Client: A lone phenylalanine sits among arginines and other polar residues at this site on an N-acetyltransferase from Alphaproteobacteria.

The target is: MELTPKLLENDFVRLEPLTESHRDILRAASDDPEIWALMSERGDGPHFDGWFDRRLADQAAGSLIGHAVFDKATSDCVGHSSFLAIAPSQDRVEVGWTYYTAAARGTAINPAAKLLLFTRAIEAGAARIELKTGAKNFRSQRAMTKLGLAREGVLRSHVMTWTGERRDSVFFSMLPHEWPGVRARLEKRLAAFKSPSAS

The starting minibinder is: EEEFDKIPVEGYLNFVIEMNRKKDPELVALFEEIRRRYRRGELSDADLERVRRSRSRFSPANQDLIDDLYDLVEAVLKARRQ

A model of the two together, with the target as the first chain:
Amino acid sequence: MELTPKLLENDFVRLEPLTESHRDILRAASDDPEIWALMSERGDGPHFDGWFDRRLADQAAGSLIGHAVFDKATSDCVGHSSFLAIAPSQDRVEVGWTYYTAAARGTAINPAAKLLLFTRAIEAGAARIELKTGAKNFRSQRAMTKLGLAREGVLRSHVMTWTGERRDSVFFSMLPHEWPGVRARLEKRLAAFKSPSAS
Amino acid sequence: EEEFDKIPVEGYLNFVIEMNRKKDPELVALFEEIRRRYRRGELSDADLERVRRSRSRFSPANQDLIDDLYDLVEAVLKARRQ
């Protein structure tokens, strides 16, 4: 797998690989405690700079490629999504550290970004794409289920979260031969936002 | 025609079962039976009706998922005619 930082875009979103220049605009998009309530780390308020520094450190180490997500209709930064746990010799990558502002949730933003990230990973030679979320995060699990991602199971007591509690993690995956079906589901979701018949 | 039902049908059934496992044992039992019949190739119009009737037992956020599951089960039944 050859996965390098790359600007990704379609009609809905632009994903810019993280640099120091994204710090302030992403901090503004991250300053909502609801974003972080079910995540393993927090990045709201005074916690953002530490979170951002850790993502840049992981990126410098080659284990992560972060992306600031921009809404092309407004030019606003609306959140983040990344490649992480990058294992080039195993052709394996995780898509995660995904969050959006409240206004961007339930819109074209997430499916548009997923389409770009999954396309990029497959083209880079990924044999396995992983996604994980907390066992109590039913919103995230429902979204992954609706895309047709394969649910693989629960890793019990997988991580310590910022609340001091341990979290069970639910793993989903996608293999290259499954991509056409997942892609069709993402495209169907995006088509609903292009329809003028919705008032 | 494309195989459209393998992962999504079982994924939707598993999600419904797991989210209700401690909250609604009767609903879990209903969907475990549907999953068993699906895995054995034994889904029927009665299972489609069971999915439809269960809708009112879900929150609005999950009713959309039940509607998707209904469409998936219907597509499985139609695909059996080939």
């Amino acid at each position: 797998m050859e996965l390098t930082p790359k600007l990704l875009e379609n009609d809905f979103v632009r994903l810019e690989p993280l640099t120091e220049s994204h710090r302030d605009i992403l901090r503004a998009a991250s300053d909502d405690p609801e974003i972080w309530a079910l995540m393993s780390e927090r990045g709201d308020g005074p916690h953002f700079d530490g979170w951002f520094d850790r993502r840049l450190a992981d990126q410098a180490a080659g284990s992560l490629i972060g992306h600031a997500v921009f809404d092309k209709a407004t030019s606003d930064c609306v959140g983040h999504s990344s490649f992480l746990a990058i294992a080039p010799s195993q052709d394996r990558v995780e898509v995660g550290w995904t969050y959006y502002t409240a206004a961007a949730r339930g819109t074209a933003i997430n499916p548009a970004a997923k389409l770009l990230l999954f396309t990029r990973a497959i083209e880079a030679g990924a044999a396995r794409i992983e996604l994980k979320t907390g066992a109590k995060n039913f919103r995230s699990q429902r979204a992954m289920t609706k895309l047709g991602l394969a649910r693989e199971g629960v890793l019990r007591s997988h991580v310590m979260t910022w609340t001091g509690e341990r979290r069970d993690s639910v793993f989903f995956s996608m293999l290259p031969h499954e991509w056409p079906g997942v892609r069709a589901r993402l495209e169907k979701r995006l088509a609903a936002f292009k329809s003028p018949s919705a008032s | 025609e494309e195989e459209f039902d393998k992962i999504p049908v079982e994924g939707y059934l598993n999600f419904v079962i797991e989210m209700n496992r401690k909250k609604d044992p009767e609903l879990v039992a209903l969907f475990e039976e549907i999953r068993r019949r699906y895995r054995r190739g034994e889904l029927s119009d009665a299972d489609l009706e069971r999915v439809r009737r269960s809708r009112s037992r879900f929150s609005p956020a999950n009713q959309d998922l039940i509607d998707d599951l209904y469409d998936l089960v219907e597509a499985v039944l139609k695909a059996r005619r080939q």

How do they meet?

Consultant: The binder's first and fourth helices rest against a largely helical surface with an adjoining strand. Structures and binding outcomes here are all computed estimates, never measured. Residues numbered above 100 are the target's; the others, and all substitutions, are the binder's. The parent sequence is the best design so far.

Client: The first round is E18Q/L72A. Glu18 grazes Arg151, and Leu72 grazes Arg185. Does the binder bind better?

Consultant: No, it is predicted to bind worse, with no reliable pose. Losing an acid near Arg151 may matter, but so may shortening Leu72.

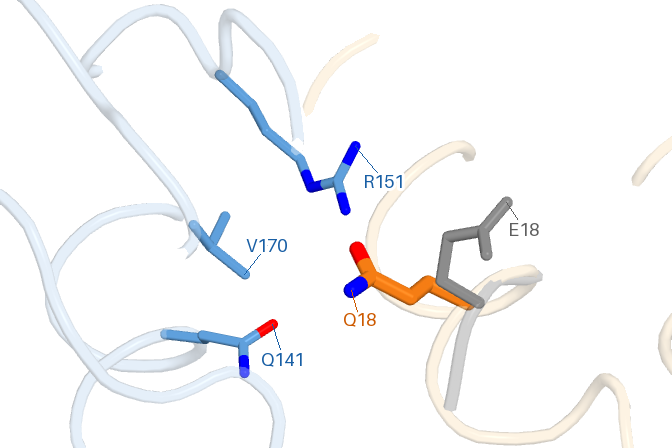
E18Q overlaid on the parent's pose near Gln141 and Arg151, with old side chains gray, new ones orange and target residues blue. In every panel, a dashed line is a polar contact in that particular model; the text follows the consensus of the predictions, so the two can differ.

Client: In P8L/M19S, Pro8 lies against Arg185 and Met19 brushes Phe138. Does this variant bind less or more avidly?

Consultant: Less avidly, by prediction. Its placement is uncertain, though serine would offer Phe138 little nonpolar surface.

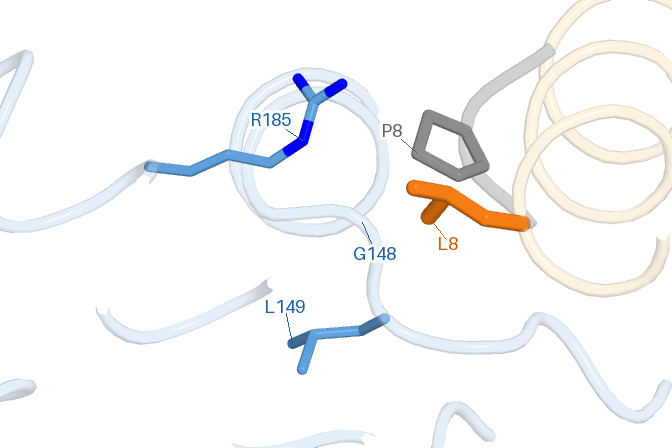
P8L overlaid on the parent's pose near Gly148, Leu149 and Arg185.

Client: Phe4 just reaches Arg185, as Glu18 does Arg151. Is F4Y/E18D an improvement?

Consultant: No, it's predicted to be on par, so the parent stays. Asp18 forms a salt bridge with Arg151, while Tyr4 makes no lasting contact. A gain and a loss may cancel.

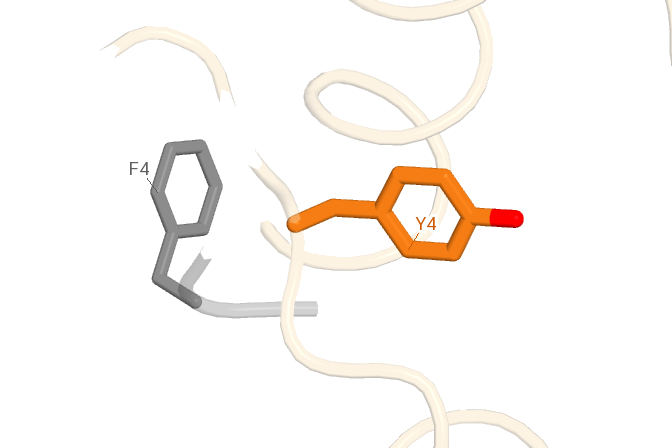
F4Y, with no target residue close enough to draw.

Client: Ile7 rests on Ala150 and Glu178, and Pro8 on Arg185. Does I7F/P8T bind better?

Consultant: No, worse in the prediction, with no dependable pose. A ring may be too bulky at position 7, though neither change is tested alone.

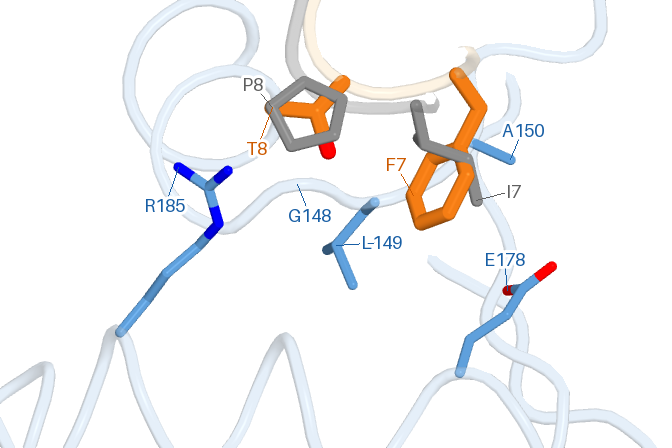
I7F/P8T near Ala150, Glu178 and Arg185.

Client: P8T/G11S replaces that proline and Gly11, which skims Thr145. Less or more avid binding?

Consultant: More avid, as modelled, and this becomes the parent sequence. Ser11 hydrogen-bonds to the backbone of Leu149 and Arg151, Thr8 lightly touches Gly148 and Arg185, and Phe4 settles onto Gly148 and Val182. A small hydroxyl probably suits the exposed backbone, though the substitutions share the credit.

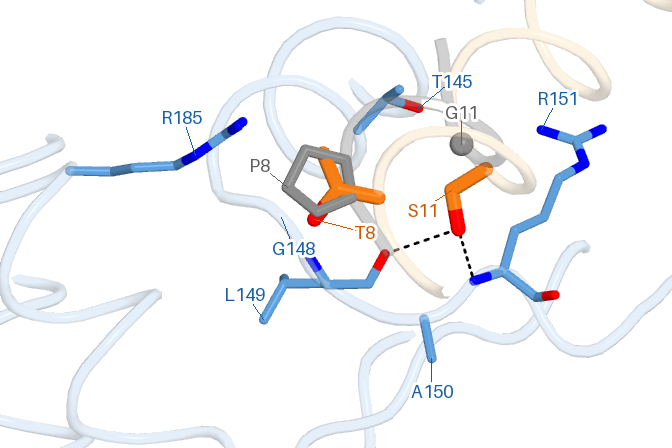
P8T/G11S near Thr145, Leu149, Arg151 and Arg185.

Client: Ser11 holds that backbone, and Met19 now leans on Phe138. Is S11W/M19V an improvement?

Consultant: No, it's a large predicted step backward, without a trustworthy pose. Tryptophan lacks the hydroxyl and probably crowds the strand; valine may fall short of Phe138.

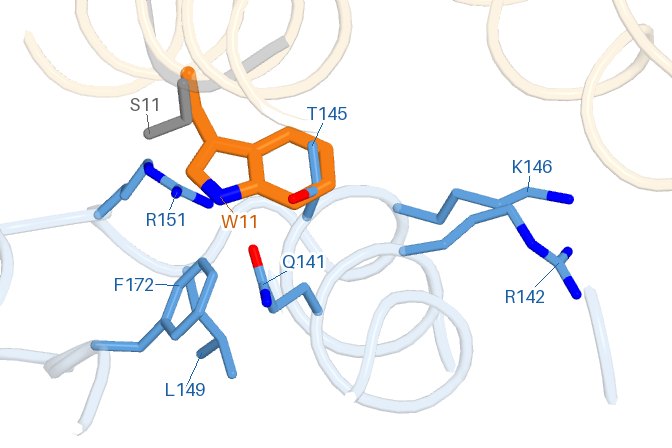
S11W overlaid on the parent's pose near Thr145, Leu149 and Arg151.

Client: Phe15 covers Phe138, Gln141, Arg142 and Thr145, while Leu65 meets Arg142 and Lys146. Does F15I/L65I bind better?

Consultant: No, far worse by prediction, and its position is unresolved. Both changes put a branch next to the helix backbone, and either might disturb packing.

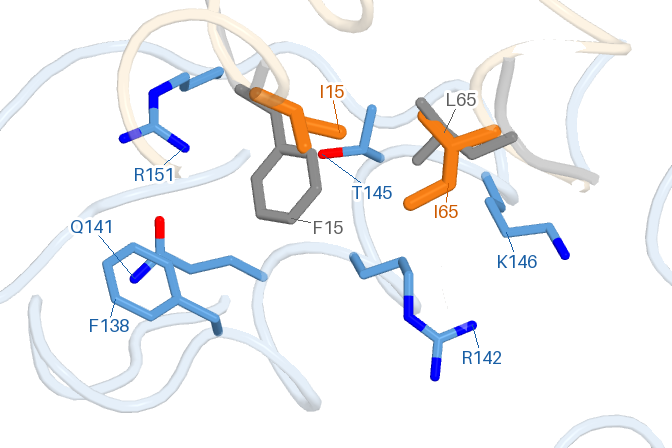
F15I/L65I overlaid on the parent's pose near Phe138, Arg142 and Lys146.

Client: Phe4 sits against Gly148, Gly181, Val182 and Arg185, and Glu18 against Arg151. Does F4H/E18R bind less or more avidly?

Consultant: Much less avidly, the prediction says, with no settled pose. Arg18 would face a like charge, and histidine may be too polar for the patch around Val182.

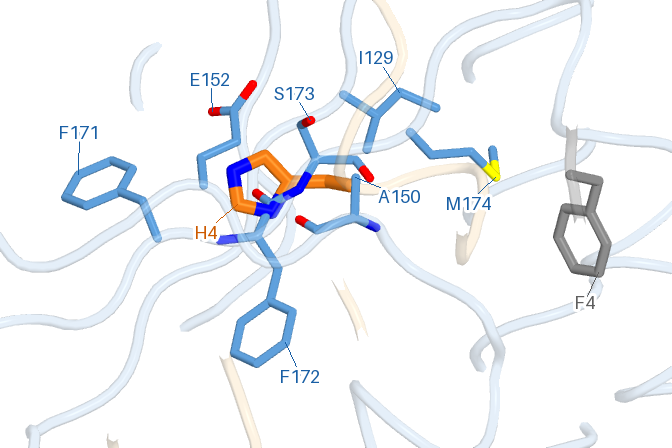
F4H overlaid on the parent's pose near Ala150, Glu152 and Phe172.

Client: F4L/V28A changes the same phenylalanine and Val28, which has no stable target contact. An improvement?

Consultant: No, a big step backward in predicted binding. No convincing pose emerges, and the contacts don't explain why. Trimming Val28 could weaken the binder's own fold.

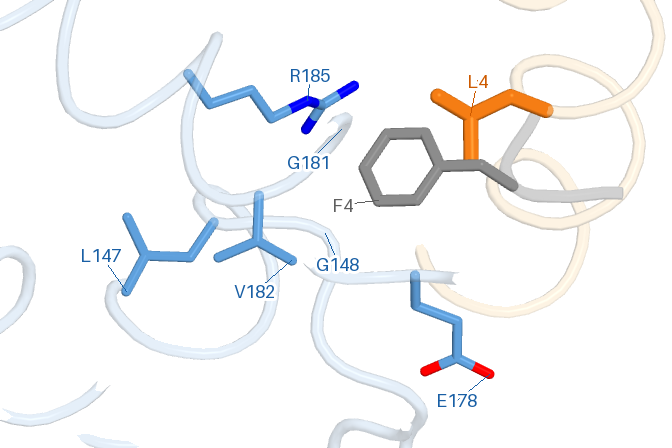
F4L overlaid on the parent's pose near Gly148, Val182 and Arg185.

Client: Glu18 lies against Arg151, and Ala61 hydrogen-bonds through its backbone to Arg142. Does E18V/A61N bind better?

Consultant: No, it is expected to bind far worse and has no reliable placement. Again a variant lacking an acid at 18 suffers, though Asn61 might also disrupt the Arg142 contact.

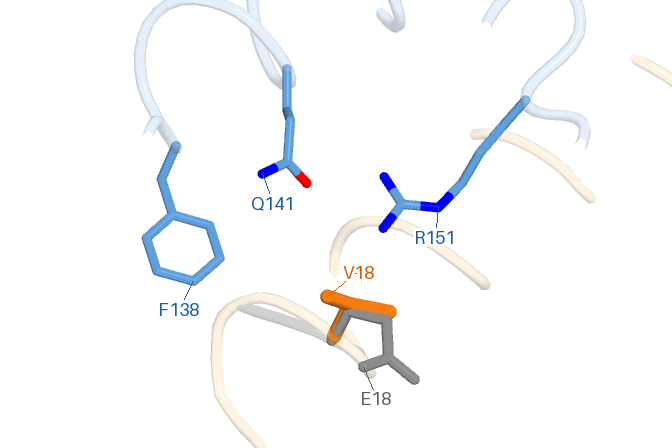
E18V overlaid on the parent's pose near Phe138, Gln141 and Arg151.

Client: Asn14 brushes Arg151, and Leu65 rests on Arg142 and Lys146. Is N14F/L65I less or more avid?

Consultant: Far less avid, as computed, with its pose in doubt. A ring may crowd Arg151, or isoleucine may fit poorly at 65.

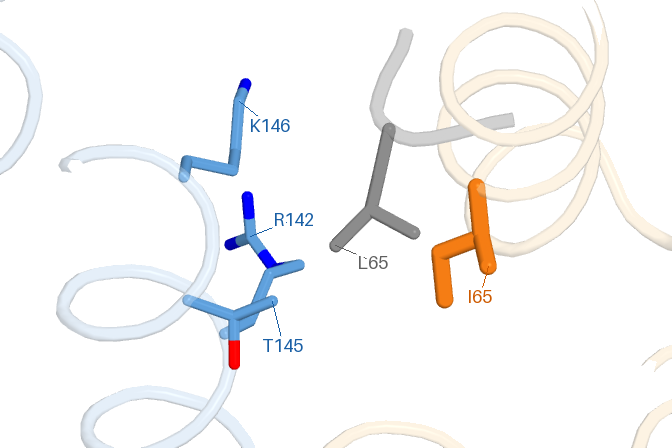
L65I overlaid on the parent's pose near Arg142, Thr145 and Lys146.

Client: Thr8 grazes Gly148 and Arg185, while Ser11 bonds to the backbone of Leu149 and Arg151. Is T8P/S11D an improvement?

Consultant: No, it's a large predicted setback, with no firm pose. The starting design accommodates proline, so I suspect aspartate, which cannot normally donate a hydrogen bond to a backbone carbonyl.

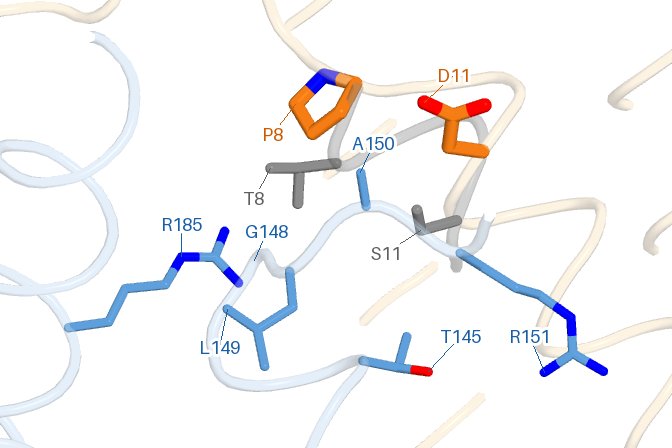
T8P/S11D overlaid on the parent's pose near Leu149, Arg151 and Arg185.

Client: Phe4 occupies the Val182 patch, and Phe15 spans Phe138, Gln141, Arg142 and Thr145. Does F4L/F15I bind better?

Consultant: Yes, better by prediction, making it the parent sequence. Leu4 keeps the patch and adds Glu178, while Ile15 meets Gln141 and Arg151. Glu3 hydrogen-bonds to His177, despite nearing the like-charged Glu178, and Asp5 forms a salt bridge with Arg185. The Ser11–Leu149 and Asn62–Arg142 hydrogen bonds disappear, as does Tyr12's contact with Lys146.

The smaller side chains may let the first helix reseat. Each appears earlier in a losing pair, so either their partners there are at fault or these two need each other.

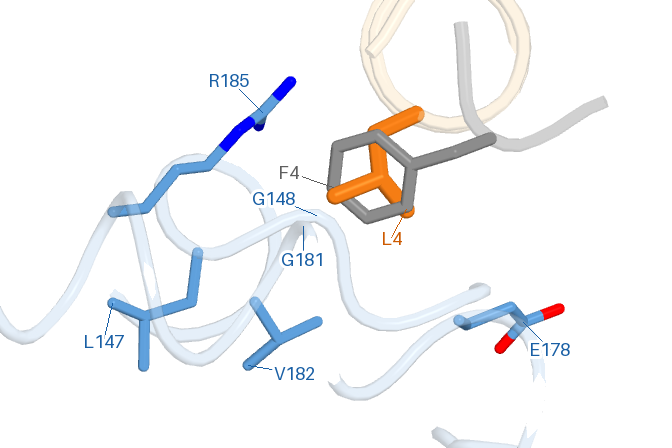
F4L near Gly148, Glu178, Val182 and Arg185.

Client: Asp64 and Leu65 both lean on Arg142. Does D64Q/L65I bind less or more avidly?

Consultant: Far less avidly in the model, which cannot place it reliably. Glutamine removes a negative charge beside arginine. Every variant with L65I also fares badly, although it never appears alone.

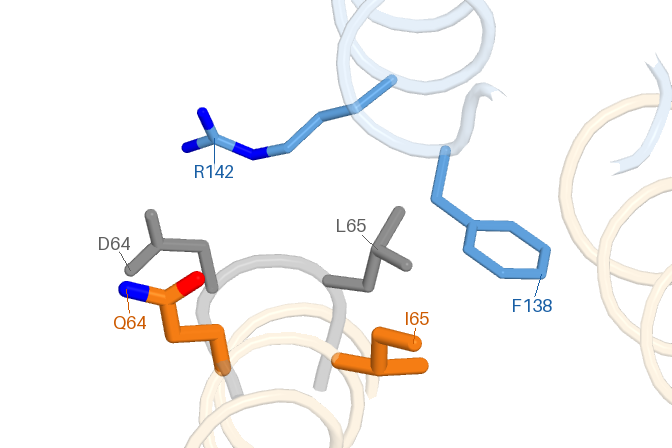
D64Q/L65I overlaid on the parent's pose near Phe138 and Arg142.

Client: Glu18 now only skims Arg151, and Ala75 has no persistent target contact. Is E18D/A75S an improvement?

Consultant: Yes, a large predicted improvement, and both are kept. Asp18 forms a salt bridge with Arg151, while Ser75 still makes no lasting contact. The shorter acid probably places its charge better. The same bridge brings no net gain alongside F4Y, however, so context seems to matter, and Ser75 may contribute indirectly.

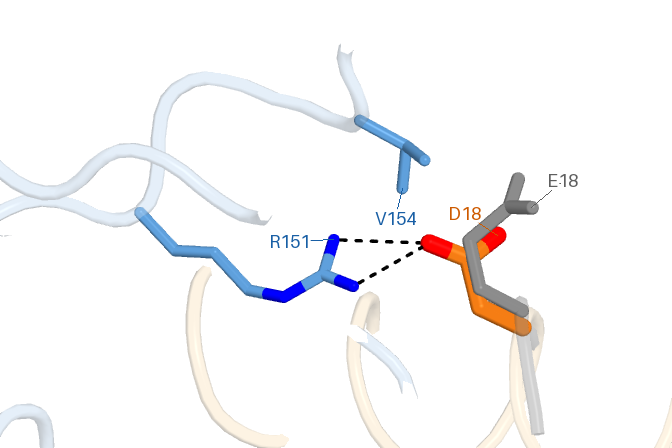
E18D near Arg151 and Val154.

Client: Which design is best overall?

Consultant: This last one, carrying F4L/P8T/G11S/F15I/E18D/A75S. It has a confidently modelled interface and far better predicted binding than the start.

Its sequence is: EEELDKITVESYLNIVIDMNRKKDPELVALFEEIRRRYRRGELSDADLERVRRSRSRFSPANQDLIDDLYDLVESVLKARRQ

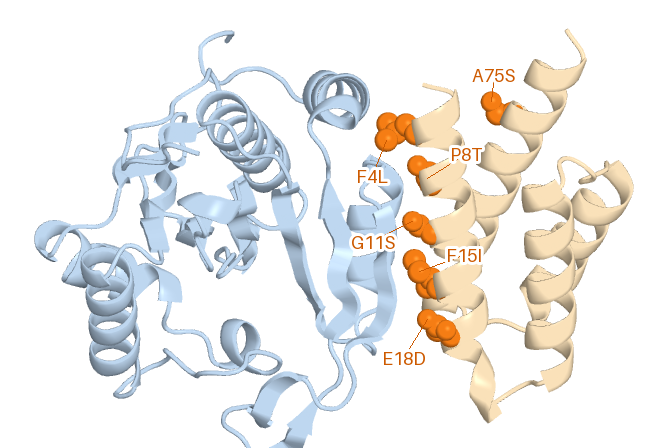
The final complex, with the target pale blue, the binder pale orange and side chains changed from the start as orange spheres.

Client: What does this target want from a binder?

Consultant: The predictions favor acids facing its arginines: Asp5 at Arg185, Asp18 at Arg151 and Asp68 at Arg142, with Asp64 and Leu65 also resting on Arg142.

Along the first helix, they favor aliphatic packing: Leu4 on the Val182 patch, Ile7 on Ala150 and Glu178, Ile15 on Gln141 and Arg151, and Met19 on Phe138. Small hydroxyl side chains fit between these, with Thr8 bonding to Arg185 and Ser11 to the Arg151 backbone. Both join Tyr12 against Thr145.

The predictions disfavor rings at 7, 11 or 14, an acid at 11, a neutral or positive residue at 18, and isoleucine at 65. Each warning comes from paired substitutions, so the blame on any single one remains an inference.